User: The target is RimM, a bacterial ribosome maturation factor. Where does this 75-residue minibinder sit on it?

Target sequence: MPLVRVGSIRRPHGVKGQLKCDYRTDHPEWLDQRSHYLIYDHRSGEVLQLTLASIEHYHDCFLASFNEITSPEDGQRFNGWDIMYWVARGALPREEGEVYFFELEGMEVRTSNGDIVGKVVDVAETGAGMFLEVQGEKLILIPFNMEHVPELYLEEGYLVSDYSLLARDNRQ

Starting binder: MRLMTDEEFEELYRLLKEGKLEEAKEMLKEIFKEMSAEIMVEMREKAYNGGVENPDEQLRKALEVMKNISELYLQ

This is the structural model for those sequences.
Amino acid sequence: MPLVRVGSIRRPHGVKGQLKCDYRTDHPEWLDQRSHYLIYDHRSGEVLQLTLASIEHYHDCFLASFNEITSPEDGQRFNGWDIMYWVARGALPREEGEVYFFELEGMEVRTSNGDIVGKVVDVAETGAGMFLEVQGEKLILIPFNMEHVPELYLEEGYLVSDYSLLARDNRQ
Amino acid sequence: MRLMTDEEFEELYRLLKEGKLEEAKEMLKEIFKEMSAEIMVEMREKAYNGGVENPDEQLRKALEVMKNISELYLQ
């Protein structure tokens, strides 16, 4: 399950420790689904867990009340921190045919004959397009497109590619 | 994804603390499967390179938060 940024903390709001936050996701409804959040300062690398008690949504921001923050003084330290959300597989909103990069990591790669090539260990974006880094006996880069990955079975945890049979120059 | 054992927690903490980042990334990917190990490596790098007063404690707390949140949502 991935951690994704869903908001960032701008500053304290009011006298009771509410925080004014910016949305960092196209899916603000995710903030209504859970109470436990990882809060991250990308400057220092510090991580804390905060418990969301209530949320007020506005068009361009939200006000968050966390159990651990009861005054503006307590909240001031979190200015500029990111609010991170742990996303369960299958709960993500998606357009038809969309796949999130994190869903590809860990998938088993099989040939059309059912032979196991390896597992996806990373997804890379390059100027030449998207590639799957697949670790079997050796590391193979497989272009992520319909020609070379014609079948993708997210629920079953595997995808089909015969590219390794064509890309023999990566074999030793 | 699966629950992290106490032994795995301590081993992962040791690997990150010692800067054995590729081994730590492999272990993170094995336990969490769908999560990018890169955010934990970034958290470690910022702790040790950012002038933090107690980077060992900060790293351990970060790993504890990751473990706790994953346990809440693995059910």

Expert: Its helices lie against the target's strands and neighbouring loops, covering M1 to L3, much of R34 to Q49, and the area around W86. All structures and binding outcomes here are predictions, with no experiment behind them.

User: The starting design is the running best. What does I to L at binder position 69 do? The isoleucine, in helix 4, touches target Y37, Q49 and W86.

Expert: Predicted binding is essentially unchanged, so isoleucine stays. Leucine keeps Q49 and W86 and trades Y37 for H36 and L38, apparently an even exchange in this setting.

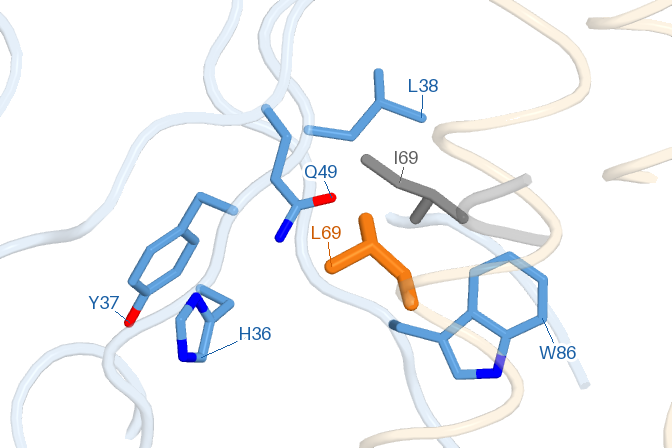
I to L at position 69, with the old side chain gray, the new one orange, and target H36, Y37, L38, Q49 and W86 blue. The close-ups each come from a single predicted structure, whose polar contacts are dashed; only those that persist from model to model count as bonds in the text.

User: What about M to V at position 43, in helix 3, where methionine rests against target Y40 and V47?

Expert: Computed binding holds about level, and the mutant is set aside. Valine touches target Y40 and G45, while binder K46 loses its hydrogen bond to the target's H42 backbone. A smaller nonpolar residue seems adequate here.

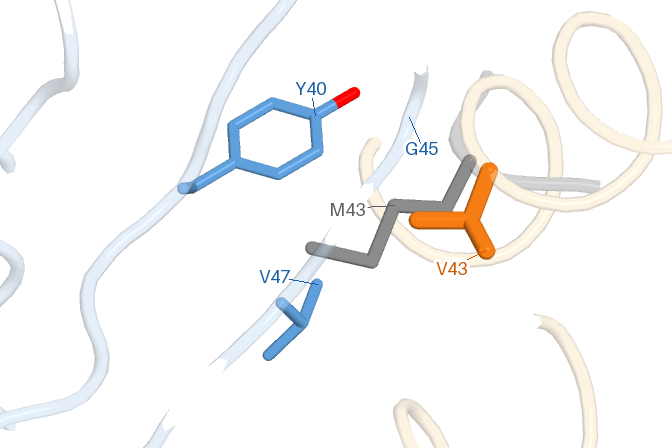
M to V at position 43, beside target Y40, G45 and V47.

User: Binder Q58, in helix 4, hydrogen-bonds to the backbone of target S44 and touches E46. How does Q to D at position 58 fare?

Expert: Predicted binding is greatly reduced, and the mutant cannot be placed reliably. Aspartate is shorter, lacks glutamine's hydrogen-bond donor and brings negative charge near E46, any of which could contribute.

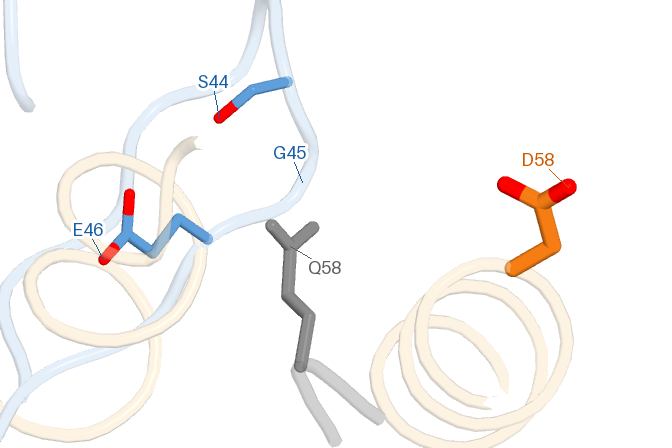
Q to D at position 58, overlaid on the earlier pose near target S44, G45 and E46.

User: And Q to L at position 58, replacing that same contact with S44 and E46?

Expert: Computed binding goes down sharply, leaving no trustworthy arrangement. Leucine is uncharged, so repulsion cannot explain both results. The likelier common cause is losing the amide that bonds to the target backbone.

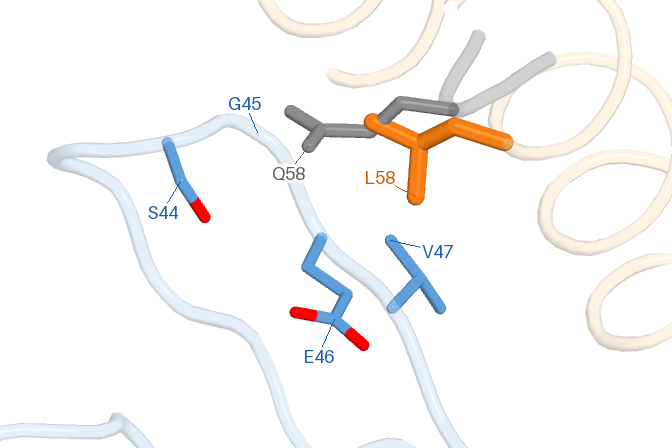
Q to L at position 58, with target S44, G45, E46 and V47.

User: Binder K46, in helix 3, touches target H42, S44 and G45 and hydrogen-bonds to the H42 backbone. What follows from K to E at position 46?

Expert: The mutant is predicted to bind far more weakly, and its placement is uncertain. Glutamate probably cannot replace lysine as a long hydrogen-bond donor beside this loop.

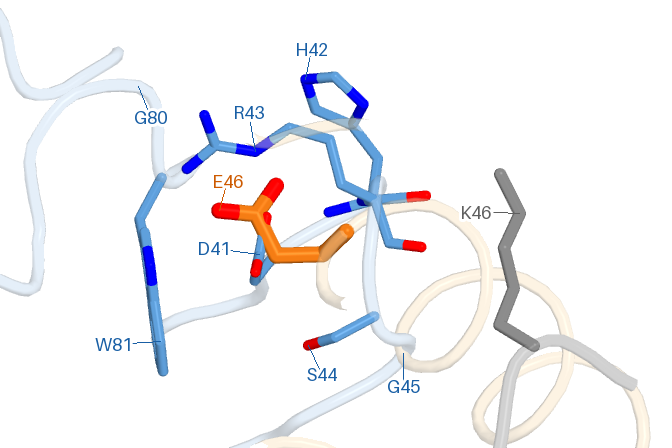
K to E at position 46, overlaid on the earlier pose near target H42, R43, S44 and G45.

User: What of M to E at position 66? This helix 4 methionine lies against target L3, L38 and W86.

Expert: Computed binding goes down steeply, with no dependable model of the complex. Burying a carboxylate among those hydrophobic side chains would presumably be costly.

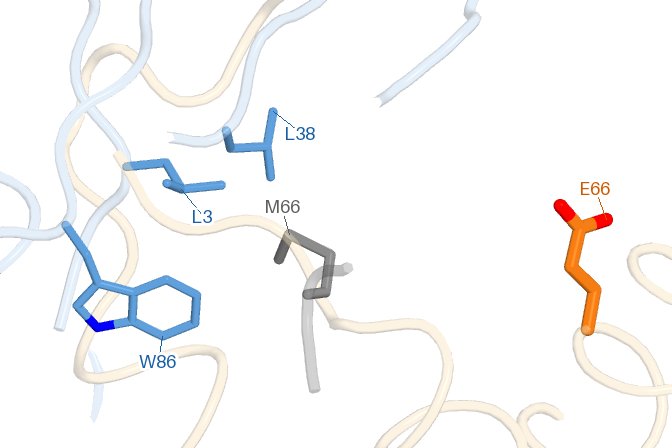
M to E at position 66, overlaid on the earlier pose with target L3, L38 and W86.

User: Binder K33 sits in a loop and makes no consistent contact with the target. What happens with K to D at position 33?

Expert: Predicted binding is greatly improved, and this mutant becomes the running best. Aspartate touches target P2 and hydrogen-bonds to W86 and the L3 backbone. Binder S36 also gains a hydrogen bond to W86, while other contacts shift, with binder M66 leaving L3. A short carboxylate seems well suited to accepting bonds from the backbone and indole NH groups here, which lysine's side chain cannot do.

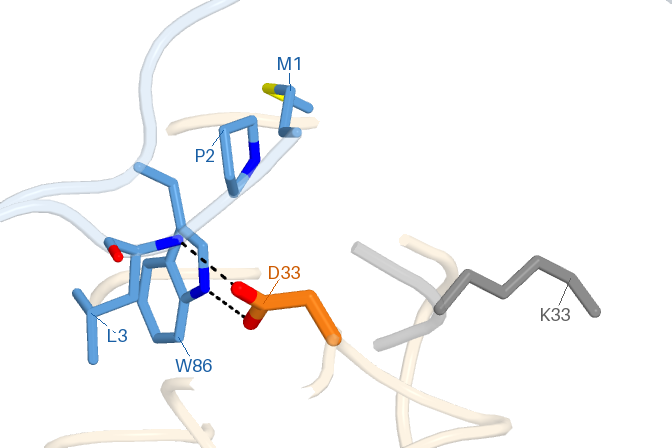
K to D at position 33, with target M1, P2, L3 and W86.

User: With D33 in place, binder M66 touches target L38 and W86. How about M to L at position 66?

Expert: There is little change in predicted binding, so methionine remains. Leucine contacts only W86. Taken with the glutamate result, this suggests that hydrophobic character matters more here than exact shape.

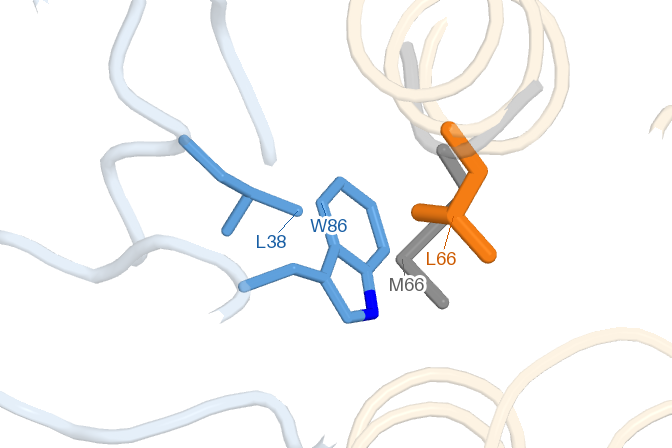
M to L at position 66, beside target L38 and W86.

User: What does I to L at position 69 do in this background, where isoleucine meets target Y37, L38, Q49 and W86?

Expert: Computed binding goes up, and L69 joins D33 in the running best. Leucine exchanges Y37 for H36. Elsewhere, binder M35 reaches target M84 and binder E42 hydrogen-bonds to target H42, though binder V65 and M66 lose L38. The same substitution was neutral earlier, so its benefit may depend on how the binder sits with D33.

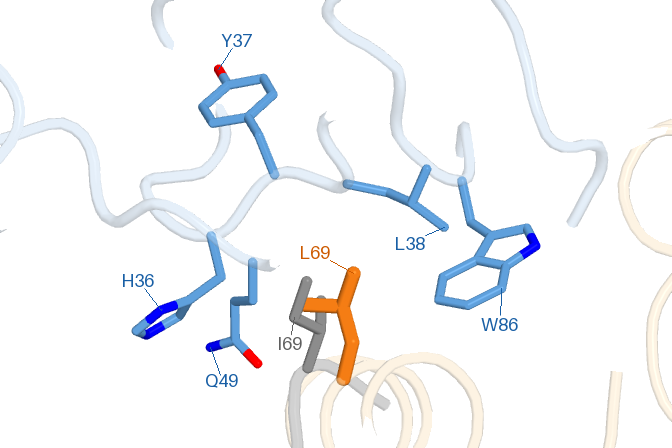
I to L at position 69, among target H36, Y37, L38, Q49 and W86.

User: Binder D33 now touches target P2 and L3 and bonds to W86 and the L3 backbone. What about D to A at position 33?

Expert: Predicted binding is much reduced. Alanine touches only target M1, and the bond from binder S36 to W86 disappears too. This suggests that aspartate's own hydrogen bonds matter, beyond simply removing lysine.

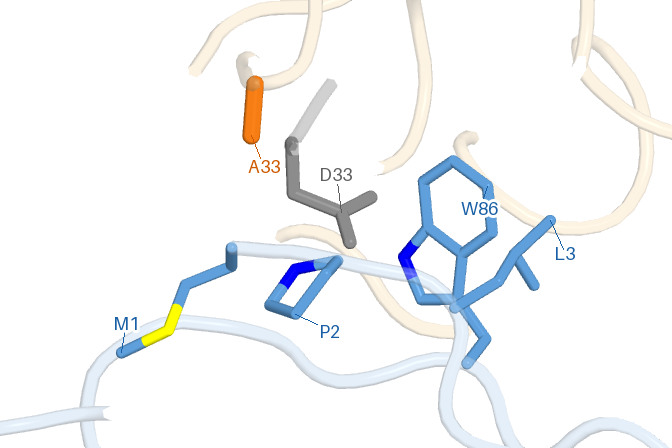
D to A at position 33, near target M1, P2, L3 and W86.

User: And F to L at position 32, where the helix 2 phenylalanine leans on target W86?

Expert: This mutant is expected to bind far more weakly, and no reliable bound position emerges. The broad aromatic ring may cover the tryptophan, or brace the adjoining binder loop, in a way leucine cannot.

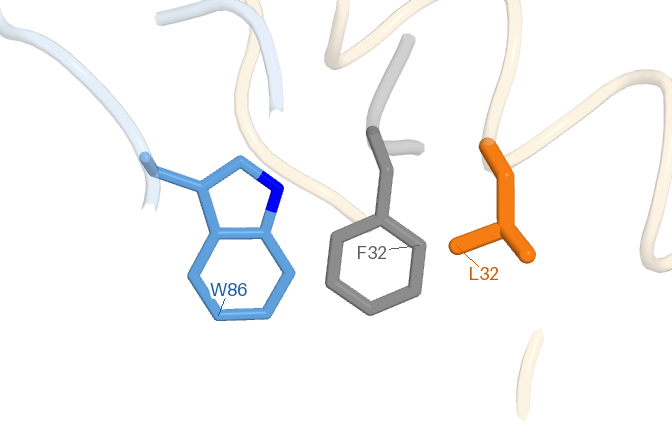
F to L at position 32, overlaid on the earlier pose beside target W86.

User: Binder L69 contacts target H36, L38, Q49 and W86. What comes of L to F at position 69?

Expert: Computed binding goes down. Phenylalanine keeps those neighbours and adds Y37 and Y85, but binder D33, M35 and A62 lose packing against target L3, M84 and V47, respectively. The larger ring may disturb the fit elsewhere.

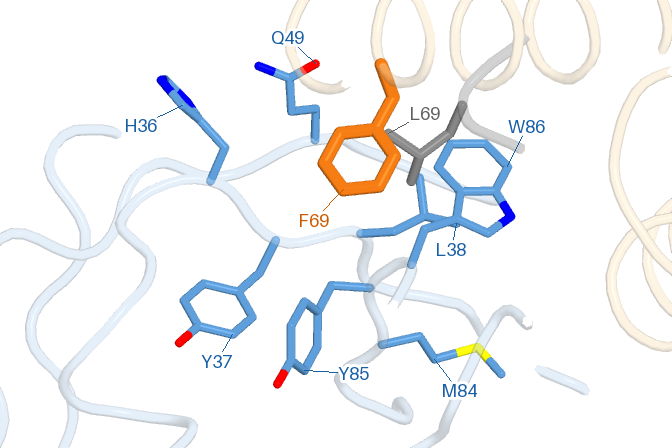
L to F at position 69, with target H36, Y37, L38, Q49, Y85 and W86.

User: How about L to D at position 69, among the same H36, L38, Q49 and W86?

Expert: Predicted binding is severely reduced, with no credible docking arrangement. Aspartate resembles leucine in shape, so the likely problem is its charge in a largely nonpolar patch.

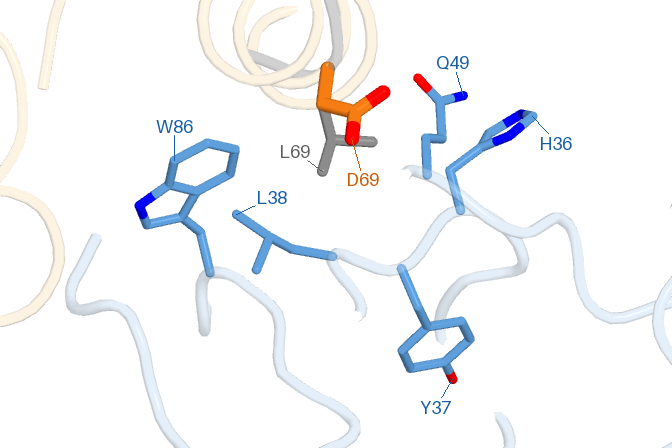
L to D at position 69, overlaid on the earlier pose with target H36, L38, Q49 and W86.

User: Binder S36, in helix 3, hydrogen-bonds to target W86. What is the effect of S to L at position 36?

Expert: The mutant is predicted to bind more weakly. Leucine touches target L3 and W86, while binder M66 shifts from W86 to L38 and V47. The added nonpolar contact apparently does not make up for losing a small hydrogen-bonding side chain.

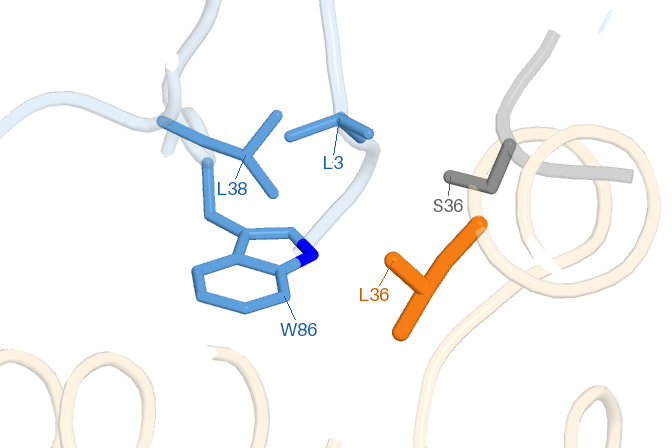
S to L at position 36, near target L3, L38 and W86.

User: In the running best, binder K46 lies along target S44 and G45. What about K to F at position 46?

Expert: Computed binding goes down a long way. Phenylalanine touches target H42, R43, S44 and G45, and binder Q58 loses contact with E46. The contacts alone do not explain so large a drop, though this polar loop may prefer a flexible, positive side chain to either a ring or an acid.

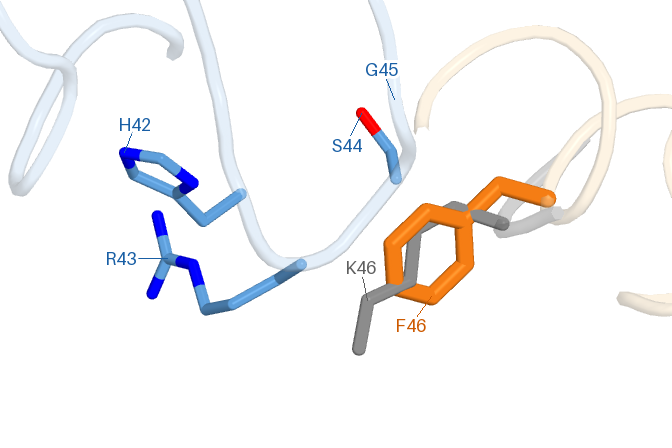
K to F at position 46, along target H42, R43, S44 and G45.

User: And I to L at position 39, in helix 3, where isoleucine touches target Y40 and M84?

Expert: Predicted binding is about the same, so isoleucine is retained. Leucine adds target L3, but binder M35 loses M84 and binder E42 loses its bond to H42. The gains and losses may cancel.

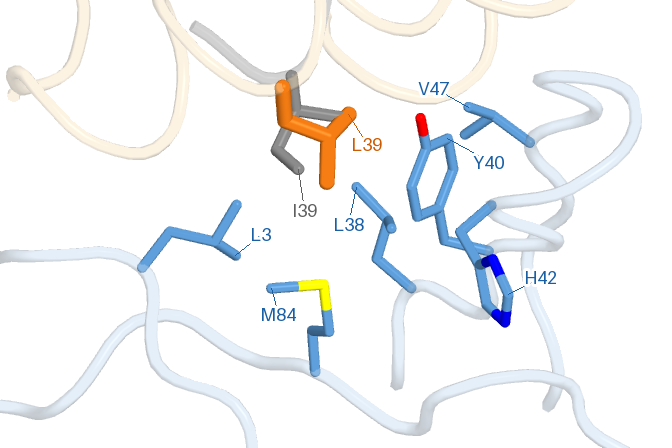
I to L at position 39, with target L3, Y40, H42 and M84.

User: Which design ranks highest overall, and what does this target want from a binder?

Expert: The best carries K to D at position 33 and I to L at position 69. Its interface is confidently modelled, and it is predicted to bind far more tightly than the start.

Final binder: MRLMTDEEFEELYRLLKEGKLEEAKEMLKEIFDEMSAEIMVEMREKAYNGGVENPDEQLRKALEVMKNLSELYLQ

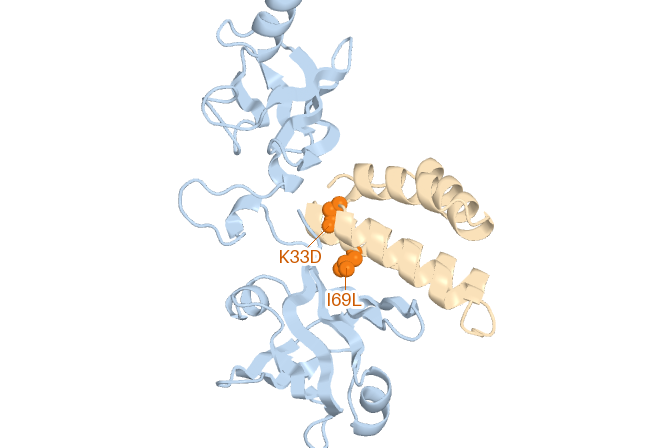
The whole complex, with the target pale blue, the binder pale orange, and binder D33 and L69 as orange spheres.

The predictions favor a mix of hydrogen bonding and hydrophobic cover around target W86. On the binder, that means aspartate at 33 to reach W86 and the L3 backbone, a small hydrogen-bonding serine at 36, and aromatic phenylalanine at 32. Position 66 suits methionine or leucine, and 69 a medium aliphatic side chain, preferably leucine once D33 is present. Along the target's H42 to G45 stretch, they favor binder K46 and Q58. Binder positions 39 and 43 tolerate the conservative nonpolar substitutions tried.

They disfavor acids at 46, 58, 66 and 69, phenylalanine at 46 or 69, leucine at 32, 36 or 58, and lysine or alanine at 33. Touching more of the target is not enough, since each side chain also has to suit the space and polarity of its patch.